Scientist: The target is a winged helix-turn-helix domain-containing protein from Actinomycetes: MSTPLSHTARILKLLKARGKVSNFELRKVAWRYPARILDLKKEGHRIRSVHDEGTRWFYIYEGHEDDEEELKKENN

Our starting nanobody is: QLQLVESGGGLVQAGGSMRLSCAASGSITGYVMGWHRQAPGKQRELVAAIYDDVTYYDDSVKGRFTISRDNTKNTVYLQMNSLKVEDTAVYYCARGPLVRSDYSYWGQGTQVTVSS

Folding the sequences together gives this model.
Amino acid sequence: MSTPLSHTARILKLLKARGKVSNFELRKVAWRYPARILDLKKEGHRIRSVHDEGTRWFYIYEGHEDDEEELKKENN
Amino acid sequence: QLQLVESGGGLVQAGGSMRLSCAASGSITGYVMGWHRQAPGKQRELVAAIYDDVTYYDDSVKGRFTISRDNTKNTVYLQMNSLKVEDTAVYYCARGPLVRSDYSYWGQGTQVTVSS
């Protein structure tokens, strides 16, 4: 029997697999998704929020800080 | 430097099936892998993506295309069924962030042509 994935882990999977996820979709995973987004940012994930219209926001997954470091090494 | 090589493209009749492969020169474990396509005169669009056990499909291919991966072979697949003429495009494999494609690695592409 495996341990269920945390809300934070489930949100990360969605962000990675889709690239752009609305606040409405994130709320379906966790009511307190803003705290989970902060947790991910503290772990080095780069997530940008963009207001769309009304109460709709999009969260855009831009990679991990380690990814940028790898690209810098390869471009030099 | 990571290299991605697509294969499996070609000419196929509408209604047919085709499987694309993307062989990576390095590990794909723990990375987002995606298939994109670019038809003549159109912008490149995301077709399917996979991260761990979570998949994504564009609405135009949902139910017809299946993305999968074999981490031990560092290979990603795109099974395409019930092909339509509008699926004609160059198909590209990518590893990395889907939105920040400038942070991702790309293959050279493989042509898929669907004839009526």
């Amino acid at each position: 029997m495996s341990t269920p994935l945390s809300h934070t882990a489930r949100i990360l999977k969605l962000l990675k697999a889709r690239g752009k996820v609305s606040n409405f979709e994130l709320r379906k995973v966790a009511w307190r998704y803003p705290a989970r987004i902060l947790d991910l940012k503290k772990e080095g994930h780069r997530i940008r929020s963009v207001h769309d219209e009304g109460t709709r926001w999009f969260y855009i997954y831009e990679g991990h800080e380690d990814d940028e470091e790898e690209l810098k090494k390869e471009n030099n | 430097q990571l290299q991605l090589v697509e294969s499996g493209g070609g000419l196929v009749q509408a209604g047919g099936s085709m499987r694309l492969s993307c062989a990576a020169s390095g590990s794909i474990t723990g990375y987002v892998m995606g298939w994109h396509r670019q038809a003549p005169g159109k912008q490149r669009e995301l077709v399917a993506a996979i991260y761990d056990d979570v998949t994504y499909y564009d609405d135009s291919v949902k139910g017809r295309f299946t993305i999968s991966r074999d981490n031990t072979k560092n290979t990603v697949y795109l099974q395409m069924n019930s092909l339509k003429v509008e699926d004609t495009a160059v198909y590209y494999c990518a590893r990395g962030p889907l939105v920040r494609s400038d942070y991702s690695y790309w293959g050279q592409g493989t042509q898929v042509t669907v004839s009526s």

How does it sit?

Colleague: Structures and binding changes alike are computed by a model, not measured. Numbering each chain sequentially, CDR1 and CDR2 meet the target helix spanning Lys13 to Arg18, with binder Asp52 and Asp53 forming salt bridges to Lys13. CDR3 reaches across to the target's strand around Glu62 and the acidic stretch ending at Glu74.

Scientist: Does the Y103V substitution tend to improve or spoil binding?

Colleague: It tends to spoil predicted binding. Binder Tyr103 hydrogen-bonds to target Glu68 and rests against Leu71. Valine probably cannot span that gap, and the variant has no reliable placement.

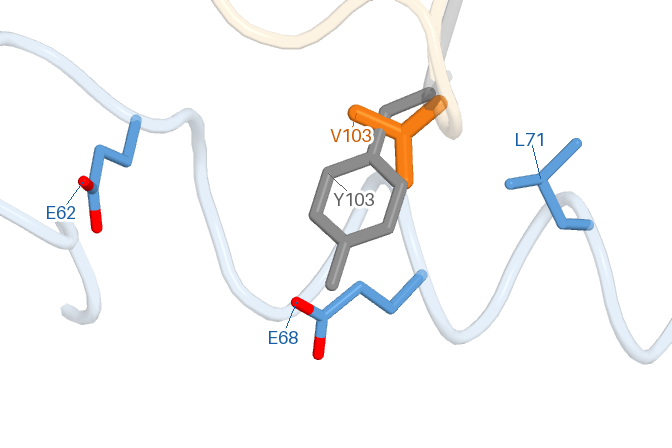
Y103V, old side chain gray and new orange, with target Glu62, Glu68 and Leu71 in blue. In every panel, a dashed line is a polar contact in that particular model; the description keeps to bonds found in a majority of the models.

Scientist: Would swapping the template, our best design so far, for L98F improve our hit?

Colleague: Yes, a large predicted improvement, and it becomes the template. Leucine touches target Ala17 and Arg18; in a shifted pose, phenylalanine lies against Lys16, Tyr61, Glu62 and Gly63. Its broad ring plausibly bridges helix and strand. Binder Thr55 gains a backbone hydrogen bond to target Arg18, although binder Tyr51 loses its bond to Lys16.

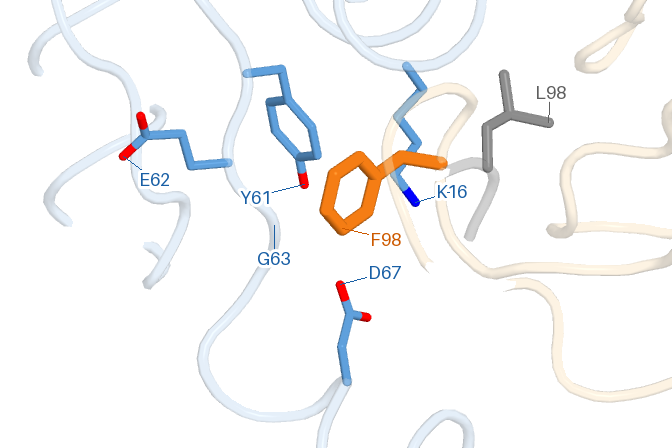
L98F, the old binder overlaid on the new pose, with target Lys16, Tyr61, Glu62 and Gly63.

Scientist: Would G96S/P97L hurt the binder's grip?

Colleague: No, the modelled grip improves, so both carry forward. Position 96 makes no lasting contact either way, while Leu97 keeps proline's contacts with target Asp67 and Leu71 but drops Glu70. Binder Tyr31 and Arg95 gain a hydrogen bond and a salt bridge, respectively, to target Glu74. The loop may settle differently, but neither substitution can be credited alone.

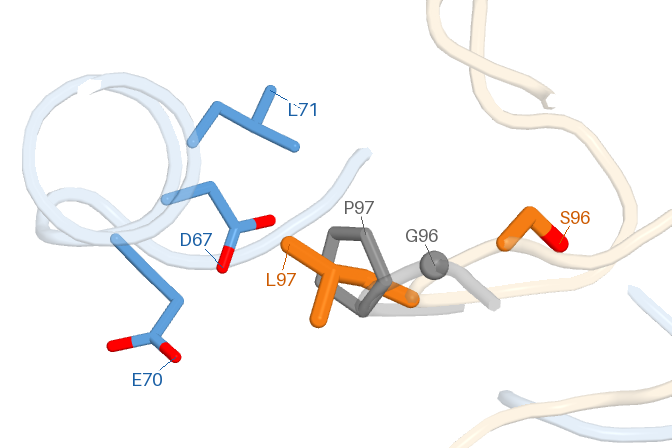
G96S/P97L with target Asp67, Glu70 and Leu71.

Scientist: Following V32W, how does the binder compare with the template?

Colleague: It is predicted to bind far worse. Binder Val32 sits against target Lys16. Tryptophan is probably too bulky there, and no dependable pose emerges.

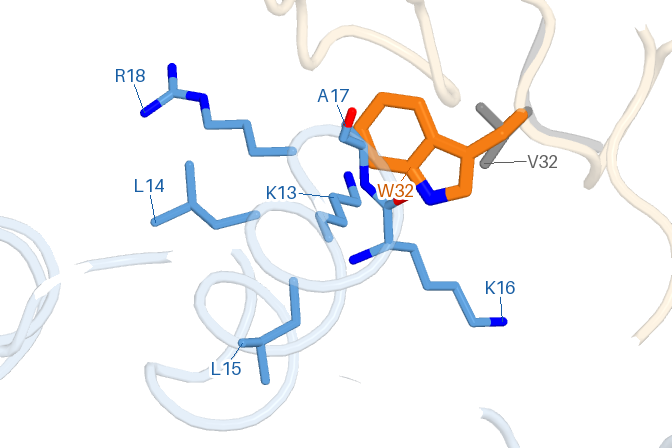
V32W overlaid on the earlier pose, with target Lys13 through Arg18.

Scientist: Does T29S tend to help or spoil binding?

Colleague: Seemingly neither, in the prediction. Neither threonine nor serine steadily touches the target, and the template stays.

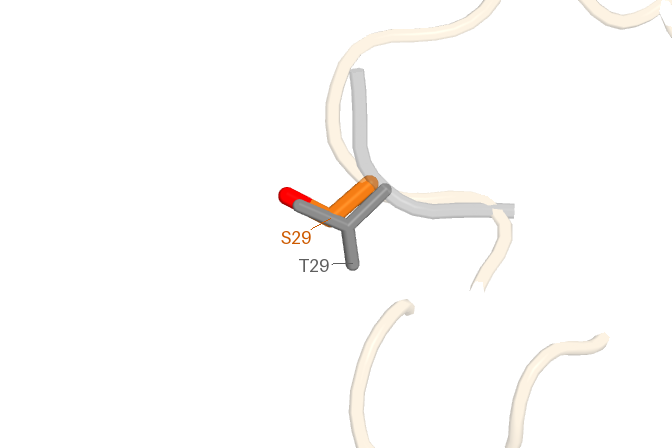
T29S, with no target residue near enough to draw.

Scientist: Would switching to A49W/R100D be an improvement?

Colleague: No, a large predicted setback, with no trustworthy pose. Binder Ala49 grazes target Ala17, and binder Arg100 lies against Gly19. Tryptophan may crowd the site, or aspartate may suit the nearby acidic surface poorly; this round cannot separate them.

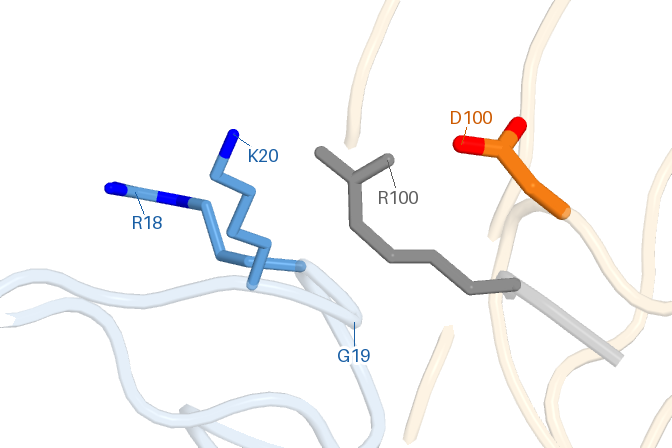
R100D with target Arg18, Gly19 and Lys20.

Scientist: Would T29S/D102R/Y103W weaken the grip?

Colleague: No, it is expected to strengthen it, and all three join the template. None of the new side chains steadily touches the target, and position 103 gives up target Leu71. Elsewhere, binder Val99 gains target Lys16, and binder Arg100 reaches Ile60, though near the like-charged Arg48. These contacts don't clearly explain the gain.

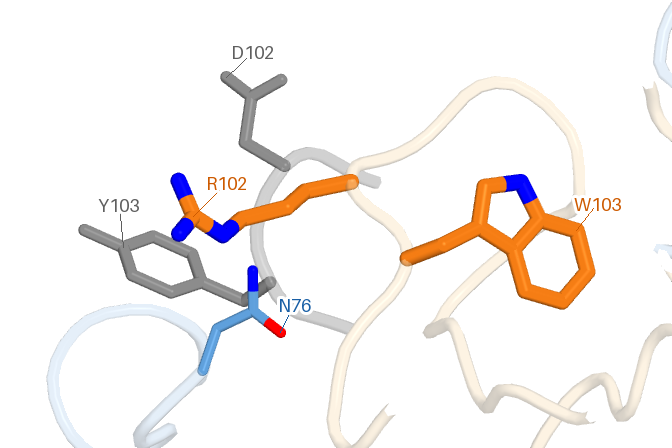
D102R/Y103W, the old binder overlaid on the new pose, with target Asn76.

Scientist: After L97H/S104H/Y105A, how does binding compare?

Colleague: It is worse in the model. In the template, Leu97 touches target Asp67, Glu70 and Leu71; histidine only brushes Lys16. Target Glu74 loses binder Ser104's hydrogen bond, Tyr105's packing and Arg95's salt bridge, suggesting that this whole edge loosens.

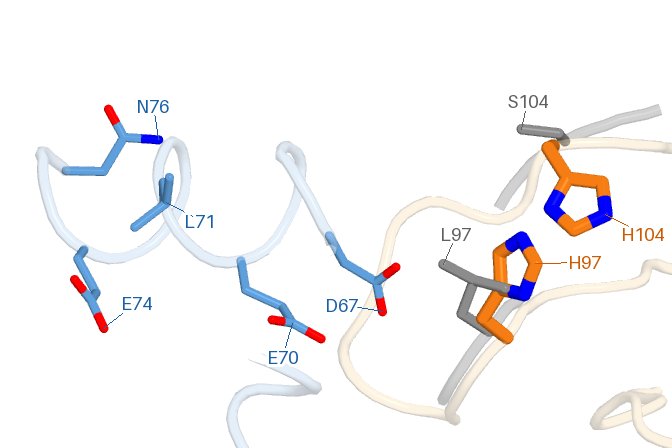
L97H/S104H with target Asp67, Glu70, Leu71 and Glu74.

Scientist: Is L97Y/F98S/R100M likely to improve or spoil binding?

Colleague: It spoils predicted binding badly. On the target, Tyr97 retains only Asp67, Ser98 loses the ring's contacts with Glu62 and Gly63, and Met100 trades Ile60 for Tyr61. Thinner packing across these three CDR3 positions is a likely cause.

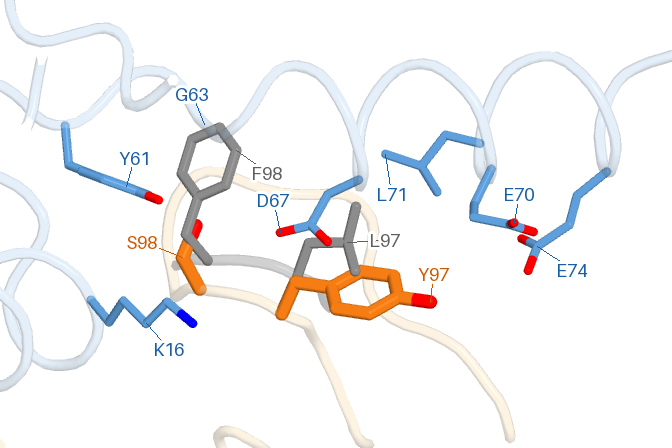
L97Y/F98S with target Lys16, Tyr61, Gly63 and Asp67.

Scientist: Would adopting Y56F/F98M/S104G improve our hit?

Colleague: No, a major computed setback, leaving the placement uncertain. The binder loses Tyr56's hydroxyl near target Arg18, Phe98's ring against the strand, and Ser104's hydroxyl near target Glu74. Any of these could contribute.

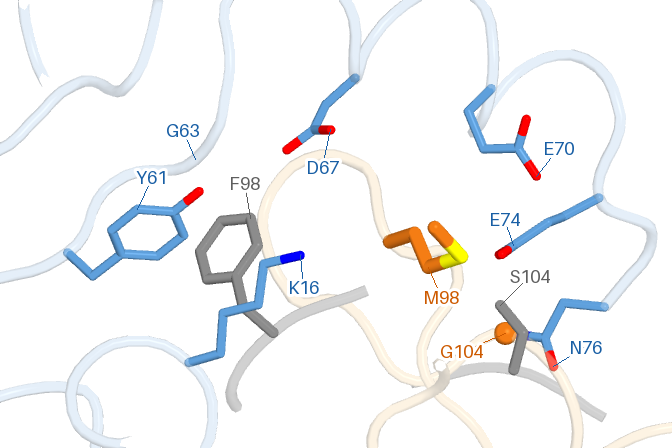
F98M/S104G overlaid on the earlier pose, with target Lys16, Tyr61, Gly63 and Glu74.

Scientist: Would R95G/F98N/S104V hurt the grip?

Colleague: Yes, predicted binding weakens greatly. Gly95 and Val104 forfeit the salt bridge and hydrogen bond to target Glu74, and Asn98 misses target Glu62 and Gly63. Valine's new contact with target Leu71 apparently cannot compensate.

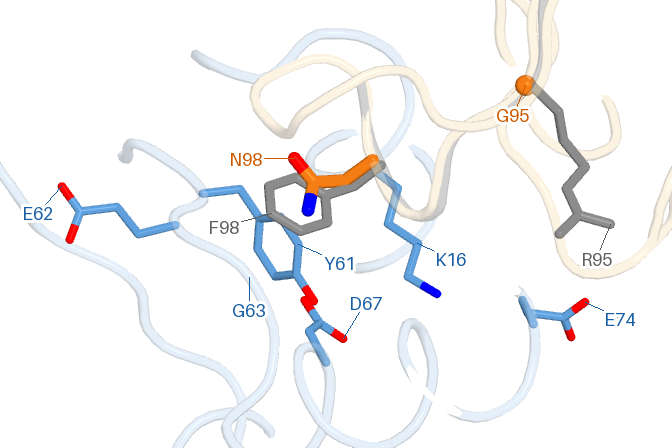
R95G/F98N with target Lys16, Tyr61, Glu62, Gly63 and Glu74.

Scientist: With R100T/S104L, how does the binder compare?

Colleague: It is expected to bind worse. The shorter Thr100 loses target Ile60 and only skims Gly19 and Tyr61. Leu104 exchanges the hydrogen bond to target Glu74 for contact with Leu71, and binder Tyr56 leaves target Arg18. Either substitution could be responsible.

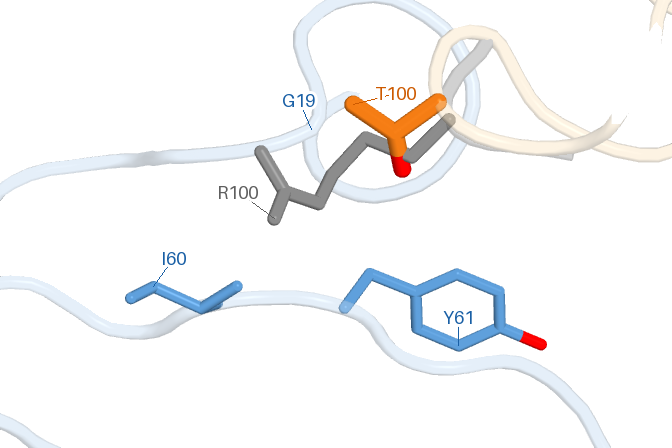
R100T with target Gly19, Ile60 and Tyr61.

Scientist: Does T55L/F98S/R100F tend to improve binding or spoil it?

Colleague: It spoils it severely in the prediction. Leu55 keeps the backbone hydrogen bond to target Arg18, which needs no particular side chain. But Ser98 loses target Glu62 and Gly63, and Phe100 loses target Ile60, again suggesting that covering the strand matters.

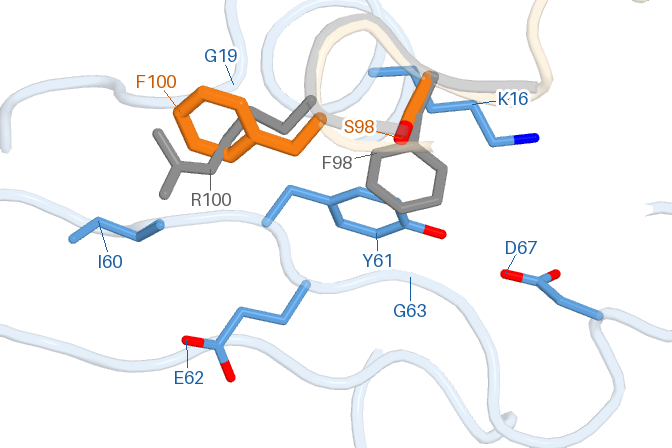
F98S/R100F with target Lys16, Gly19 and Ile60 through Gly63.

Scientist: Would trading the template for D53T be a step forward?

Colleague: No, the model sees a lateral change, so the template stays. Threonine gives up the salt bridge to target Lys13, perhaps cheaply because binder Asp52 also pairs with that lysine.

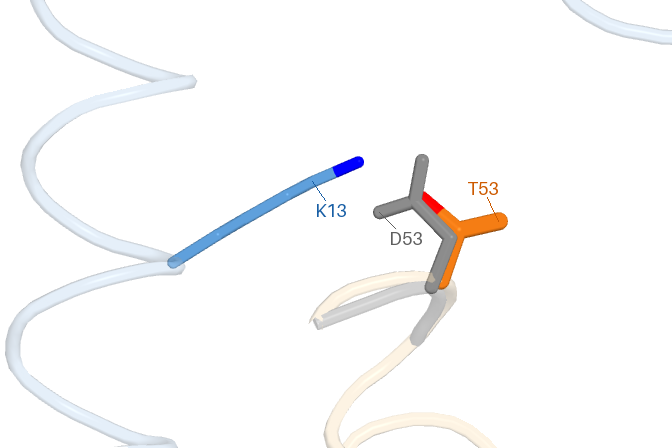
D53T with target Lys13.

Scientist: Would V32Q loosen the binder's hold?

Colleague: Yes, the modelled hold weakens sharply. Glutamine only grazes target Lys16 and Ala17, and binder Val99 and Tyr56 lose target Lys16 and Arg18, respectively. Taken with tryptophan, this suggests a spot suited to a compact, nonpolar side chain.

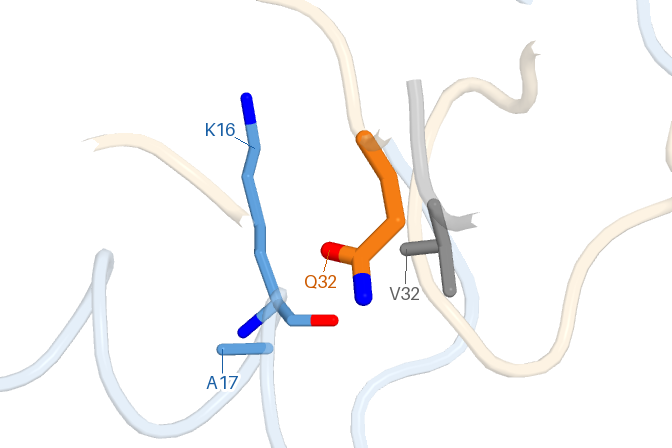
V32Q with target Lys16 and Ala17.

Scientist: Following Y56W, how does binding compare with the template's?

Colleague: It is predicted to be comparable, and tyrosine stays. Both rings rest against target Arg18, so either aromatic face seems sufficient.

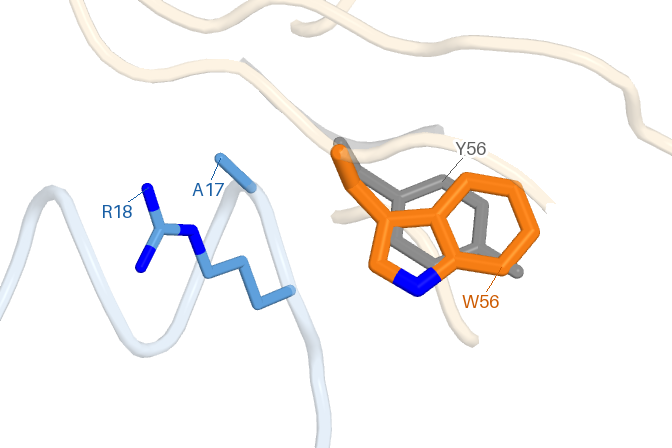
Y56W with target Ala17 and Arg18.

Scientist: Does Y51R/S104F tend to help or harm?

Colleague: It harms computed binding greatly. Binder Tyr51 covers target Lys13, Lys16 and Ala17; arginine keeps only Lys16, probably with charge repulsion, and binder Asp52 loses its salt bridge. Phe104 touches target Leu71, Glu74 and Asn75 but lacks serine's hydrogen bond, so the blame may be shared.

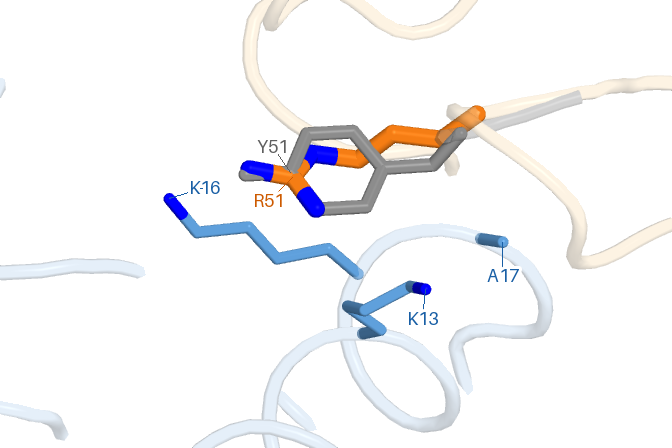
Y51R with target Lys13, Lys16 and Ala17.

Scientist: Would moving to Y31N improve our hit?

Colleague: No, a large predicted setback. Binder Tyr31 hydrogen-bonds to target Glu70 in the template. Asparagine, though polar, makes no lasting contact, presumably because it is too short.

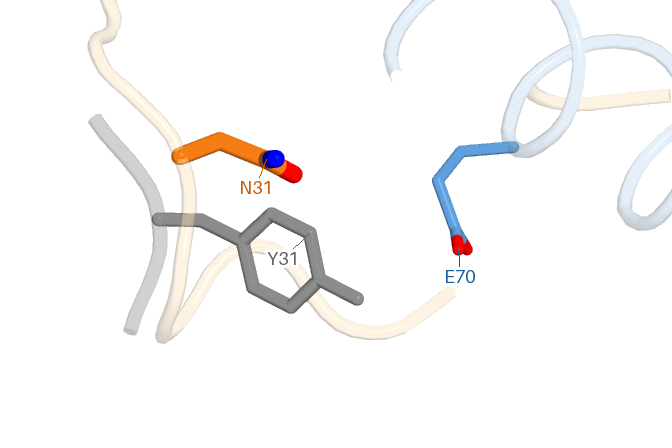
Y31N with target Glu70.

Scientist: Which design comes out best?

Colleague: The one carrying T29S/G96S/P97L/L98F/D102R/Y103W. It has a confidently modelled interface and is predicted to bind far better than the start: QLQLVESGGGLVQAGGSMRLSCAASGSISGYVMGWHRQAPGKQRELVAAIYDDVTYYDDSVKGRFTISRDNTKNTVYLQMNSLKVEDTAVYYCARSLFVRSRWSYWGQGTQVTVSS

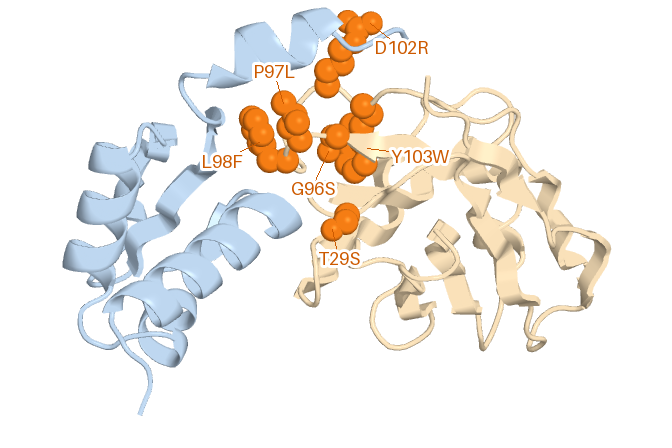
The final complex, target pale blue and binder pale orange, with side chains that differ from the start as orange spheres.

Scientist: What does this target want from a binder?

Colleague: The predictions favor phenylalanine at binder position 98, between target Lys16 and the Tyr61 to Gly63 strand. It is the clearest single gain, and every round replacing it fares far worse, though always alongside other substitutions. Along the target's basic helix, they favor compact Val32, aromatics at 51 and 56, and an acid beside target Lys13.

On the acidic side, they favor Tyr31's long reach to target Glu70, nonpolar Leu97 against target Leu71, and Arg95 and Ser104 as polar partners for target Glu74. Long Arg100 also seems useful for reaching target Ile60. Support for binder positions 51, 95, 97, 100 and 104 comes only from combined substitutions.

Binder positions 29, 53 and 56 tolerate the single substitutions tried. The predictions argue against bulk or polarity at 32, shortening Tyr31, small polar residues at 98, positive charge beside target Lys16, and trading Glu74's polar partners for nonpolar contact.